The target is the probable endopeptidase NlpC.

Target sequence: MRFCLILITALLLAGCSHHKAPPPNARLSDSITVIAGLNDQLQSWHGTPYRYGGMTRRGVDCSGFVVVTMRDRFDLQLPRETKQQASIGTQIDKDELLPGDLVFFKTGSGQNGLHVGIYDTNNQFIHASTSKGVMRSSLDNVYWQKNFWQARRI

Starting minibinder sequence: QRDPRYKYARVTFTYESGGEIKTVEIDFVAPKSRPYAYIVSFGGSKKKPKTKEEAVAELKRFFAENDLEFIELKEI

In silico complex, binder last:
């Protein structure tokens, strides 16, 4: 049984019919199911330490966490590296984010100075932080606002 | 912080996963003239509830139809 809320949440916030963001991938089309899947992923992986090149509960990097999350929770295969993830799908304006969109930052650390997370809701995202491991962070935080680069819908 | 032309709300629900009950909170925004407009995001409802009680009734219906448990609609 599917939840029928897939594309509507962001459109209500925009309130406009002139320009629409593209629909998400079919595996991410039910925002309520995506929020639940991301919540389960975070509860399972929270605190997993950051490790460059890692893809396991013993250590994971930012793009690795995106890969395992999309594969295990949503049956989606994504490129392994942050730079490649930053070029897939369609660019999305920050005010049109939906659960499952990728958010990218130019932090100067991590893989080639780039960082990636997965937007969930409430202006928050889950990611493998270089300093704190897997956690939820806020786009309202000054550091993440300052380093925000772009968002992608797969 | 908040634009006074809009109302802000938080919907809380629970679901079961891995034998555990888990809680989710989702924040919404709507213009004051249509303070529950976000209800159309739930199940494609065409209703435009005018009161909190009507909005809660629609949310309860949607969550029950999807094996989720509605907990609360709260203005924030």
């Amino acid at each position: 049984m599917r939840f029928c809320l897939i594309l509507i949440t962001a459109l209500l916030l925009a309130g406009c019919s002139h320009h629409k963001a593209p629909p998400p991938n079919a595996r991410l089309s039910d925002s309520i199911t995506v929020i639940a899947g991301l919540n389960d992923q975070l509860q399972s992986w929270h605190g997993t330490p950051y490790r460059y090149g890692g893809m396991t509960r013993r250590g994971v990097d930012c793009s690795g966490f995106v890969v395992v999350t999309m594969r295990d929770r949503f049956d989606l295969q994504l490129p392994r590296e942050t730079k490649q993830q930053a070029s897939i799908g369609t660019q999305i304006d920050k005010d049109e984010l939906l659960p499952g969109d990728l958010v990218f930052f130019k932090t100067g650390s991590g893989q080639n100075g780039l960082h990636v997370g997965i937007y969930d809701t409430n202006n928050q995202f889950i990611h493998a932080s270089t300093s704190k491991g897997v956690m939820r962070s806020s786009l309202d935080n000054v550091y993440w606002q300052k380093n925000f680069w772009q968002a992608r819908r797969i | 912080q908040r634009d006074p032309r809009y109302k802000y709300a938080r919907v809380t629900f629970t679901y079961e996963s891995g034998g555990e009950i888990k809680t989710v909170e989702i924040d919404f925004v709507a213009p004051k003239s249509r303070p529950y407009a976000y209800i159309v995001s739930f199940g494609g409802s065409k209703k435009k509830p005018k009161t909190k009680e009507e909005a809660v009734a629609e949310l309860k219906r949607f969550f029950a139809e999807n094996d989720l448990e509605f907990i609360e609609l709260k203005e924030i």

All structures and binding changes described here are computed predictions, and none has been checked by experiment.

## Round 1: G43Y

The mutation G43->Y puts a large ring in the binder's first helix. The starting design has no reliable placement on the target, so the glycine's contacts are unknown. If G43->Y is introduced, binding is predicted to weaken. The variant cannot be placed reliably either, leaving the loss unexplained, and G43 stays.

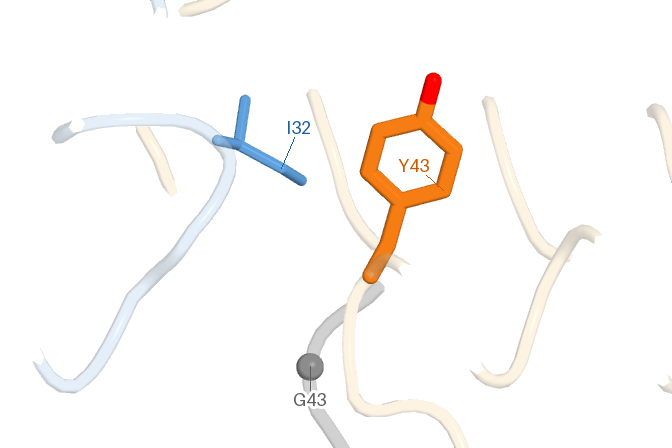
G43->Y near target I32, with the old binder laid onto the new pose, the old residue in gray, the new one in orange and the target in blue. These views use one predicted model apiece and draw its polar contacts as dashes; the discussion ignores those that don't recur across predictions.

## Round 2: S17R/I26M

S17->R/I26->M changes a residue in each of the binder's first two strands, neither with known contacts. The variant is expected to lose affinity for the target. Its position remains uncertain and the two effects cannot be separated. Both mutations are dropped.

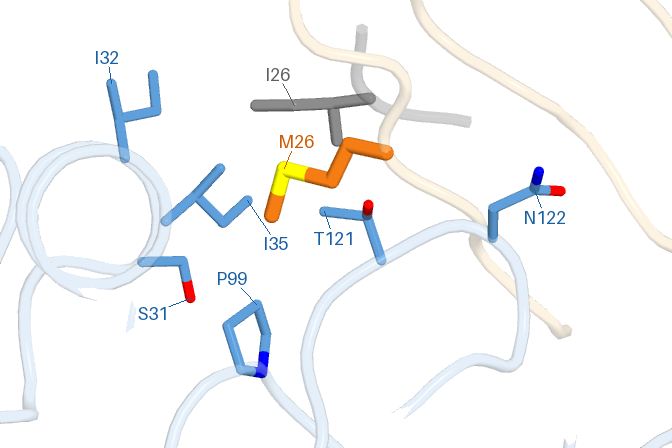
I26->M among target residues including I35, T121 and N122.

## Round 3: D27P

D27->P replaces an aspartate in the second strand whose partners are also undefined. In this binder, the mutation reduces predicted binding. There is still no trustworthy model of the complex to explain why, and the starting design remains the parent sequence.

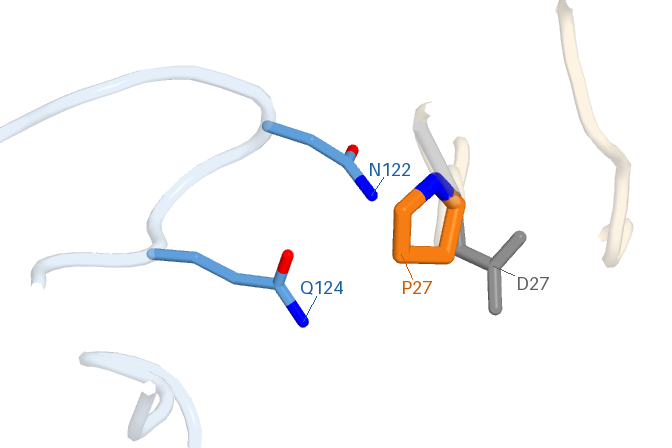
D27->P near target N122 and Q124, with the old binder laid onto the new pose.

## Round 4: F42Y

F42->Y adds a hydroxyl to a ring in the first helix that has no assignable contacts. The variant's computed binding outperforms the parent sequence. The binder now takes a defined position, with Y42 against target S31 and P99. Tyrosine may suit this partly polar surface by keeping the ring while offering a tip that tolerates water. Y42 is carried forward.

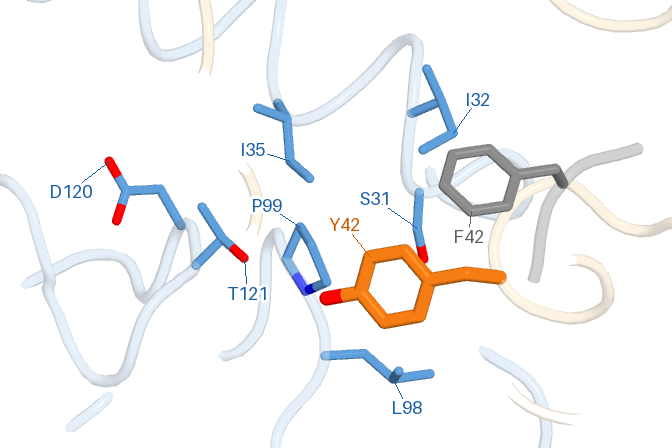
F42->Y near target S31, L98 and P99, with the old binder laid onto the new pose.

## Round 5: S17H

S17->H replaces a serine in the first strand that hydrogen-bonds to target D40. The variant's modelled engagement with the target likely fades sharply. The binder no longer settles in a credible position, perhaps because the bulky ring cannot fit where the small hydroxyl meets the carboxylate. S17 stays.

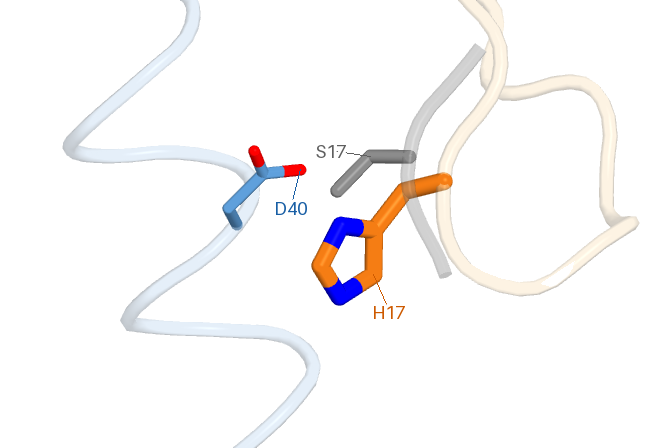
S17->H beside target D40, with the variant laid onto the earlier design's pose.

## Round 6: N66R

N66->R lengthens a residue in the second helix that only grazes target D30. If it is introduced, binding is predicted to improve greatly. R66 forms a salt bridge with target D30 and lies against both D30 and I32. The binder shifts, and its Y42 gains contact with target I32 and I35. Arginine's reach and positive charge probably account for the gain, and R66 joins the parent sequence.

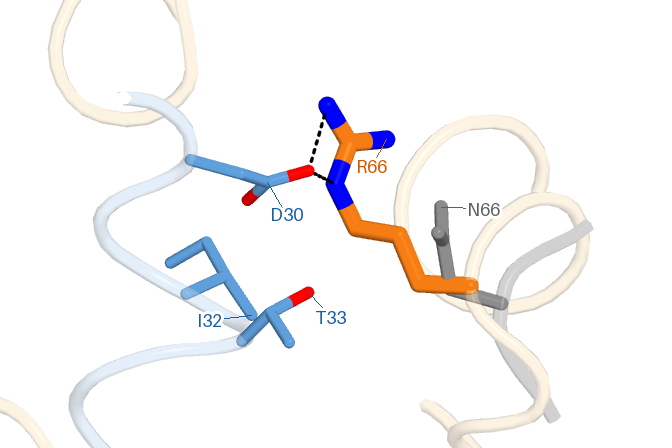
N66->R with target D30, I32 and T33.

## Round 7: Y42K/G43F

Y42->K/G43->F alters neighbors in the first helix. Binder Y42 rests on target I32, I35 and P99, while G43 scarcely reaches I32. The variant is expected to lose affinity. F43 now meets target I32, but K42 merely brushes target S31, and contacts along the binder's second strand rearrange. Losing the tyrosine's packing is a plausible cause, although neither mutation is isolated. The pair is discarded.

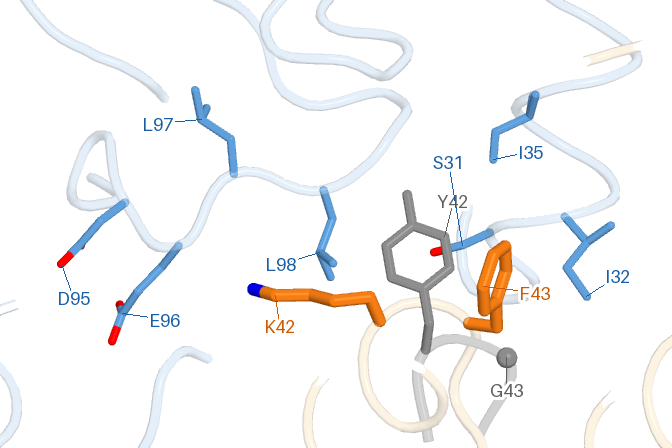
Y42->K/G43->F near target S31, I32, I35 and L98.

## Round 8: D27P

D27->P is now made in a parent sequence where D27 touches target N122 and hydrogen-bonds to it through the backbone. In this binder, the mutation does not appreciably alter predicted binding. Proline, which has no backbone NH, still touches N122, but the backbone bonds from binder positions 25 and 27 disappear. New contacts, including a hydrogen bond from binder R10 to N122, may compensate. D27 stays.

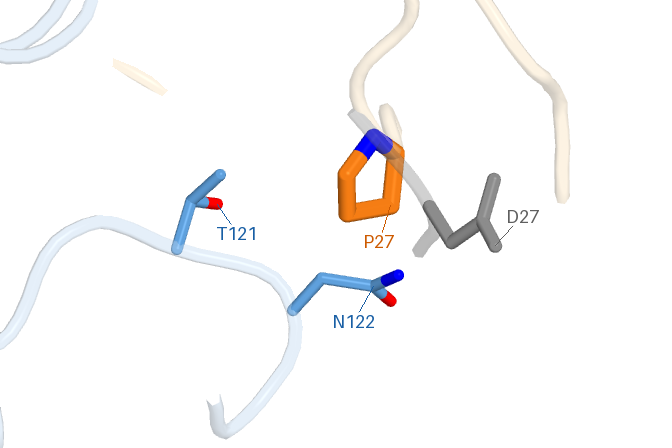
D27->P beside target T121 and N122.

## Round 9: V24W

V24->W enlarges a valine in the second strand that sits against target N39. The variant's computed binding underperforms the parent sequence by a wide margin. No dependable placement emerges, which suggests that tryptophan is too large for the space between this strand and the target helix. V24 is retained.

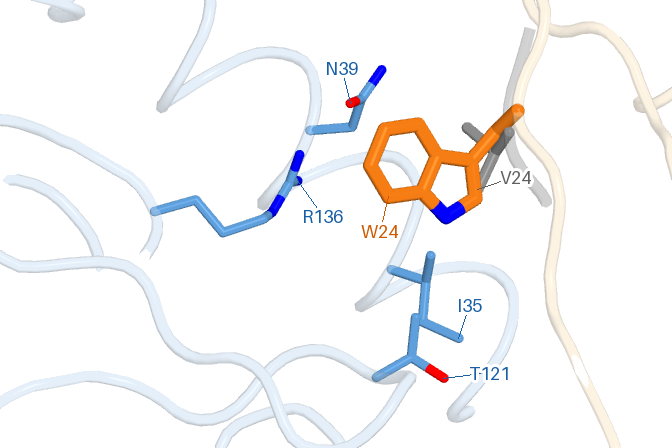
V24->W near target I35, N39 and T121, with the variant laid onto the earlier design's pose.

## Round 10: S17F

S17->F removes the hydroxyl that bonds to target D40. The variant's modelled engagement likely fades substantially. F17 lies against target D40 and Q43 but cannot hydrogen-bond to them, and binder Y15 loses its bond to the backbone of target A36. Covering a carboxylate with a nonpolar ring is probably costly. The serine stays.

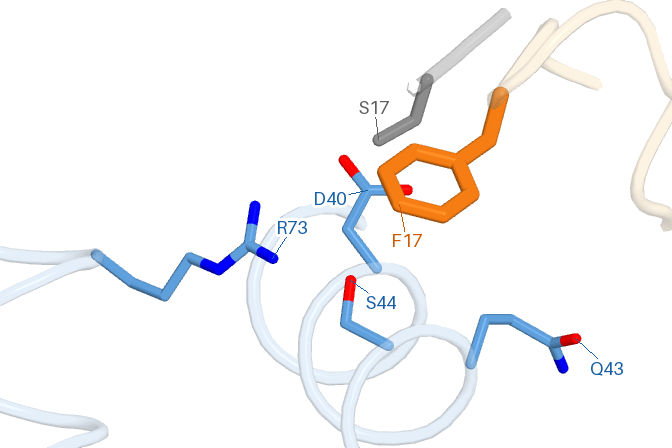
S17->F with target D40, Q43, S44 and R73.

## Round 11: R2K/S17K

R2->K/S17->K changes a binder loop residue with no lasting target contact, along with the serine bonded to target D40. If the pair is introduced, binding is predicted to weaken. Binder K2 stays out of the interface, while K17 touches D40 without a salt bridge and comes close to the positively charged target R73. The lost hydrogen bond, possibly compounded by repulsion, is the likely cause. Neither mutation is kept.

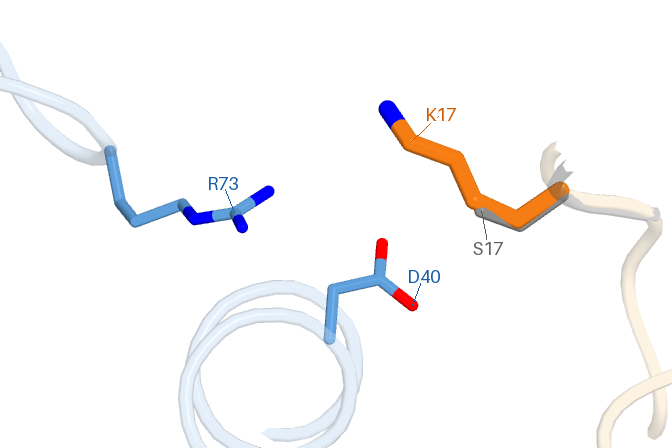
S17->K near target D40 and R73, with the old binder laid onto the new pose.

## Round 12: G43L/F62L

G43->L/F62->L puts a leucine in each binder helix. G43 has only marginal contact with target I32, and F62 has no consistent partner. The variant is expected to gain a great deal of affinity. L43 presses against I32 and L62 lightly touches it. Elsewhere, binder F13 meets target A36 and binder I26 meets target T121, while binder Y42 leaves I32. Better hydrophobic enclosure of I32 may explain the gain, but the credit belongs to the pair, and both are carried forward.

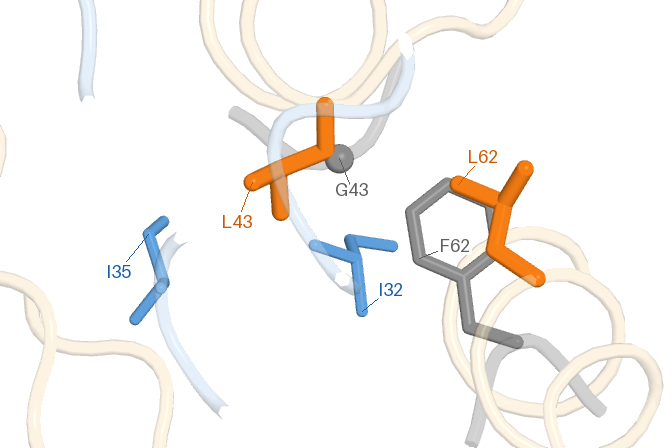
G43->L/F62->L with target I32 and I35.

## Round 13: R66V

R66->V removes the arginine that pairs with target D30 and lies along target I32. In this binder, the mutation reduces predicted binding. V66 contacts target I32 and T33, the binder shifts, and its K22 forms a salt bridge with target D40. These contacts apparently do not make up for the lost charge pairing with D30, so R66 stays.

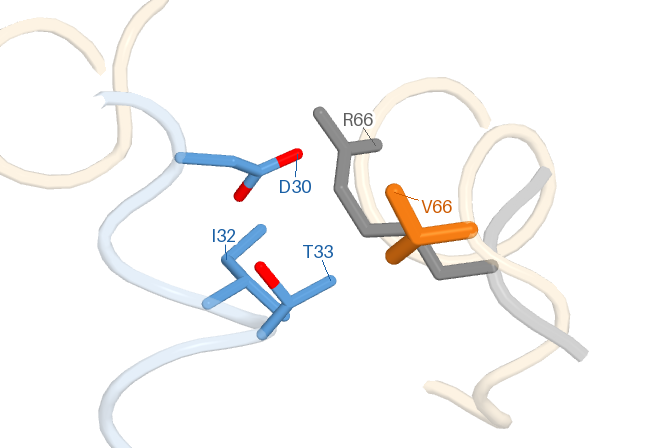
R66->V with target D30, I32 and T33.

## Round 14: V29K

V29->K adds a charge at a position in the second strand that makes no persistent target contact. The variant's computed binding parallels the parent sequence. K29 finds no partner either, which probably explains the indifference, despite added contacts from binder Y15 and K22. The mutation is not adopted.

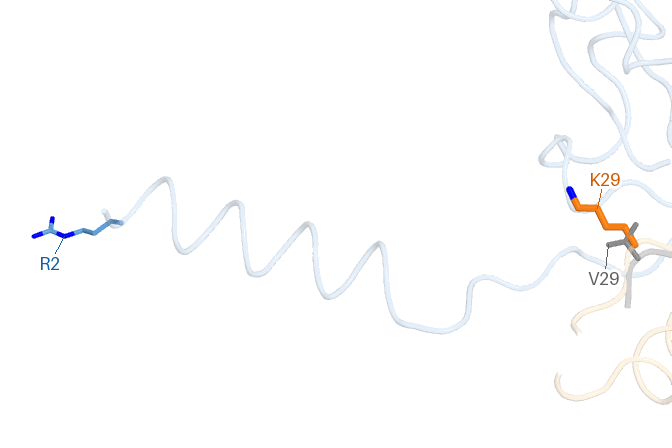
V29->K shown with the target's R2.

## Round 15: L68M

L68->M changes a binder loop residue that only skims target I32 and A36. The variant's modelled engagement likely intensifies. M68 settles against I32, binder Y15 regains its hold on target A36, and binder E20 hydrogen-bonds to target Q43, although binder F13 leaves A36. The longer, more flexible methionine may reach I32 more easily than leucine does. M68 enters the parent sequence.

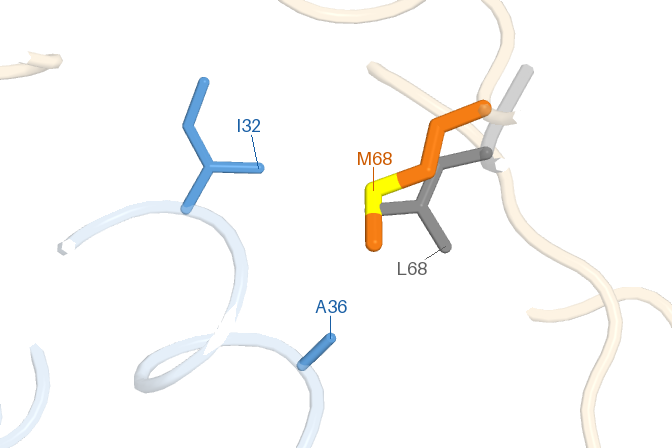
L68->M with target I32 and A36.

## Round 16: V24G/D27V

V24->G/D27->V alters the second strand, where V24 rests on target N39 and D27 touches target N122 and bonds to it through the backbone. If both are introduced, binding is predicted to weaken severely. V27 preserves the N122 contacts, but G24 loses touch with the target. The hydrogen bonds from binder E20 to target Q43 and from binder E25 to N122 also vanish. Glycine is the likelier cause, since it removes packing and can loosen a strand, but it is not tested alone. Both are dropped.

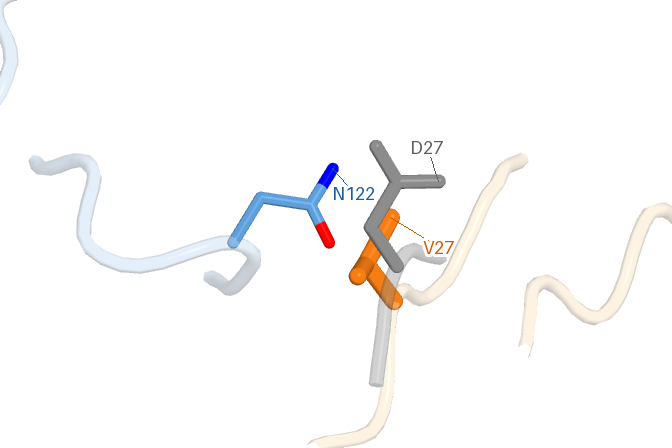
D27->V beside target N122.

## Round 17: E25L/D27F

E25->L/D27->F puts hydrophobic side chains on two acidic binder positions whose backbones bond to target N122. The variant is expected to keep the affinity of the parent sequence. The backbone bonds persist and F27 touches N122 as the aspartate does, though binder V24 slips off target N39. This edge seems to depend mainly on the backbone. The parent sequence is unchanged.

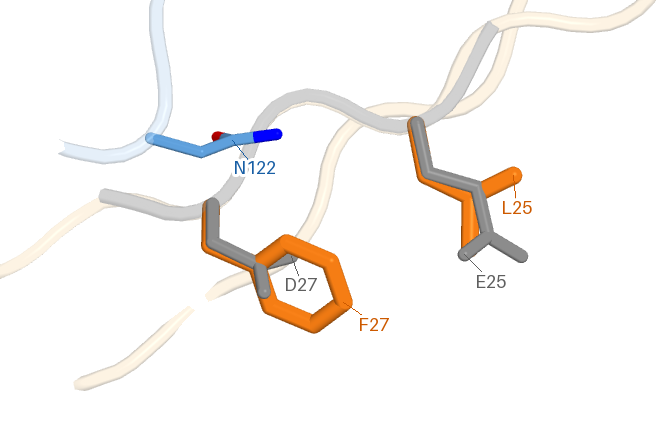
E25->L/D27->F beside target N122.

## Round 18: Y15K

Y15->K replaces a tyrosine in the first strand that lies on target A36 and D40 and hydrogen-bonds to target N39, D40 and the A36 backbone. In this binder, the mutation reduces predicted binding. K15 touches A36 and N39 and forms a salt bridge with D40, but binder K22 loses its own bridge there. Binder F13 and E20 also let go of target I35 and Q43, respectively. A charge pair appears to be a poor substitute for the tyrosine's network, and Y15 stays.

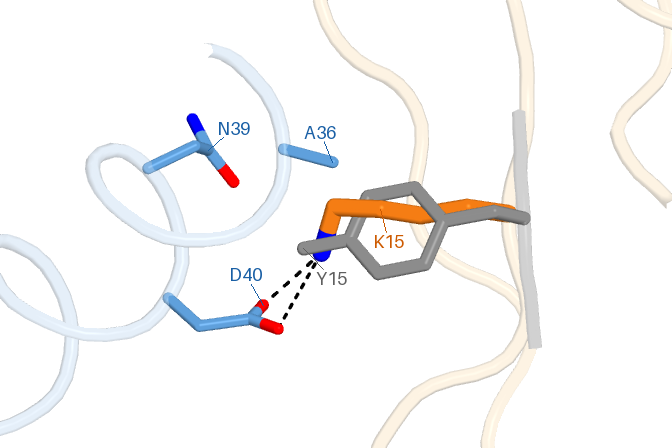
Y15->K with target A36, N39 and D40, the old binder laid onto the new pose.

## Round 19: D27Y

D27->Y puts an aromatic ring on the strand residue that touches and bonds to target N122. The variant's computed binding parallels the parent sequence. Y27 keeps both the packing and the backbone hydrogen bond, again suggesting that the side chain matters little here. D27 is retained.

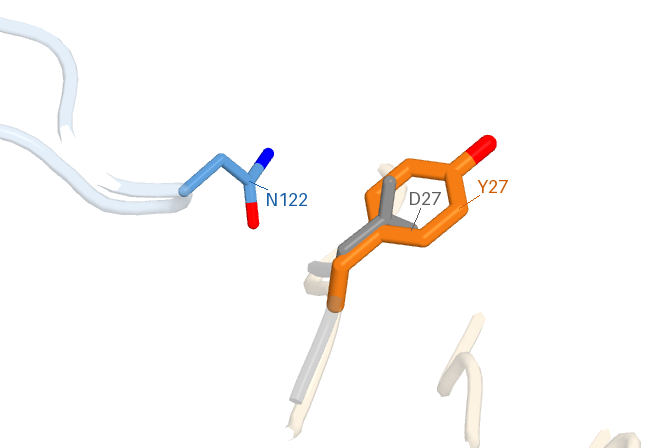
D27->Y beside target N122.

## The best design and what the target wants

The best design in the series carries F42->Y/G43->L/F62->L/N66->R/L68->M and is predicted to bind far better than the start, with a confidently modelled interface.

Final sequence: QRDPRYKYARVTFTYESGGEIKTVEIDFVAPKSRPYAYIVSYLGSKKKPKTKEEAVAELKRLFAERDMEFIELKEI

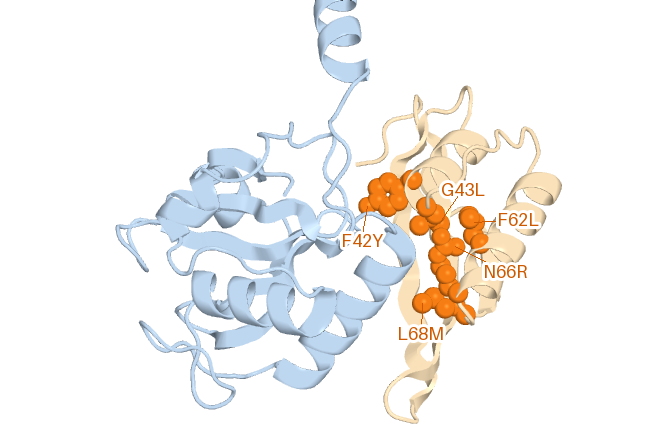
The whole final complex, with the target in pale blue, the binder in pale orange and the side chains that differ from the start as orange spheres.

The predictions favor a binder that surrounds target I32 with nonpolar groups, here from L43, F63, M68 and the stem of R66. Methionine is preferred to leucine at binder position 68. Leucine at 43 is supported only together with L62, and both variants with an aromatic residue at 43 fare worse, though neither shows clearly that the ring clashes. Beside this patch, position 66 does best with a long, positive side chain that reaches target D30, and position 42 with a tyrosine, which ends up against target L98 and P99.

Farther along the target helix, the models favor closely fitted polar contacts. Binder Y15 supplies a ring and a hydroxyl to target A36, N39 and D40, and binder S17 offers a small hydrogen-bond donor to D40. Binder E20 and K22 add polar contacts around target D40 and Q43, though neither is varied. At binder position 24, a compact side chain such as valine is favored. Binder F13 and I26 cover target I35, and the backbone at positions 25 and 27 holds target N122, leaving those two side chains, like that at 29, fairly free to vary.

The predictions argue against bulky or positive residues at binder position 17, tryptophan and probably glycine at 24, lysine in place of the tyrosine at 15 and probably at 42, and a short, uncharged residue at 66.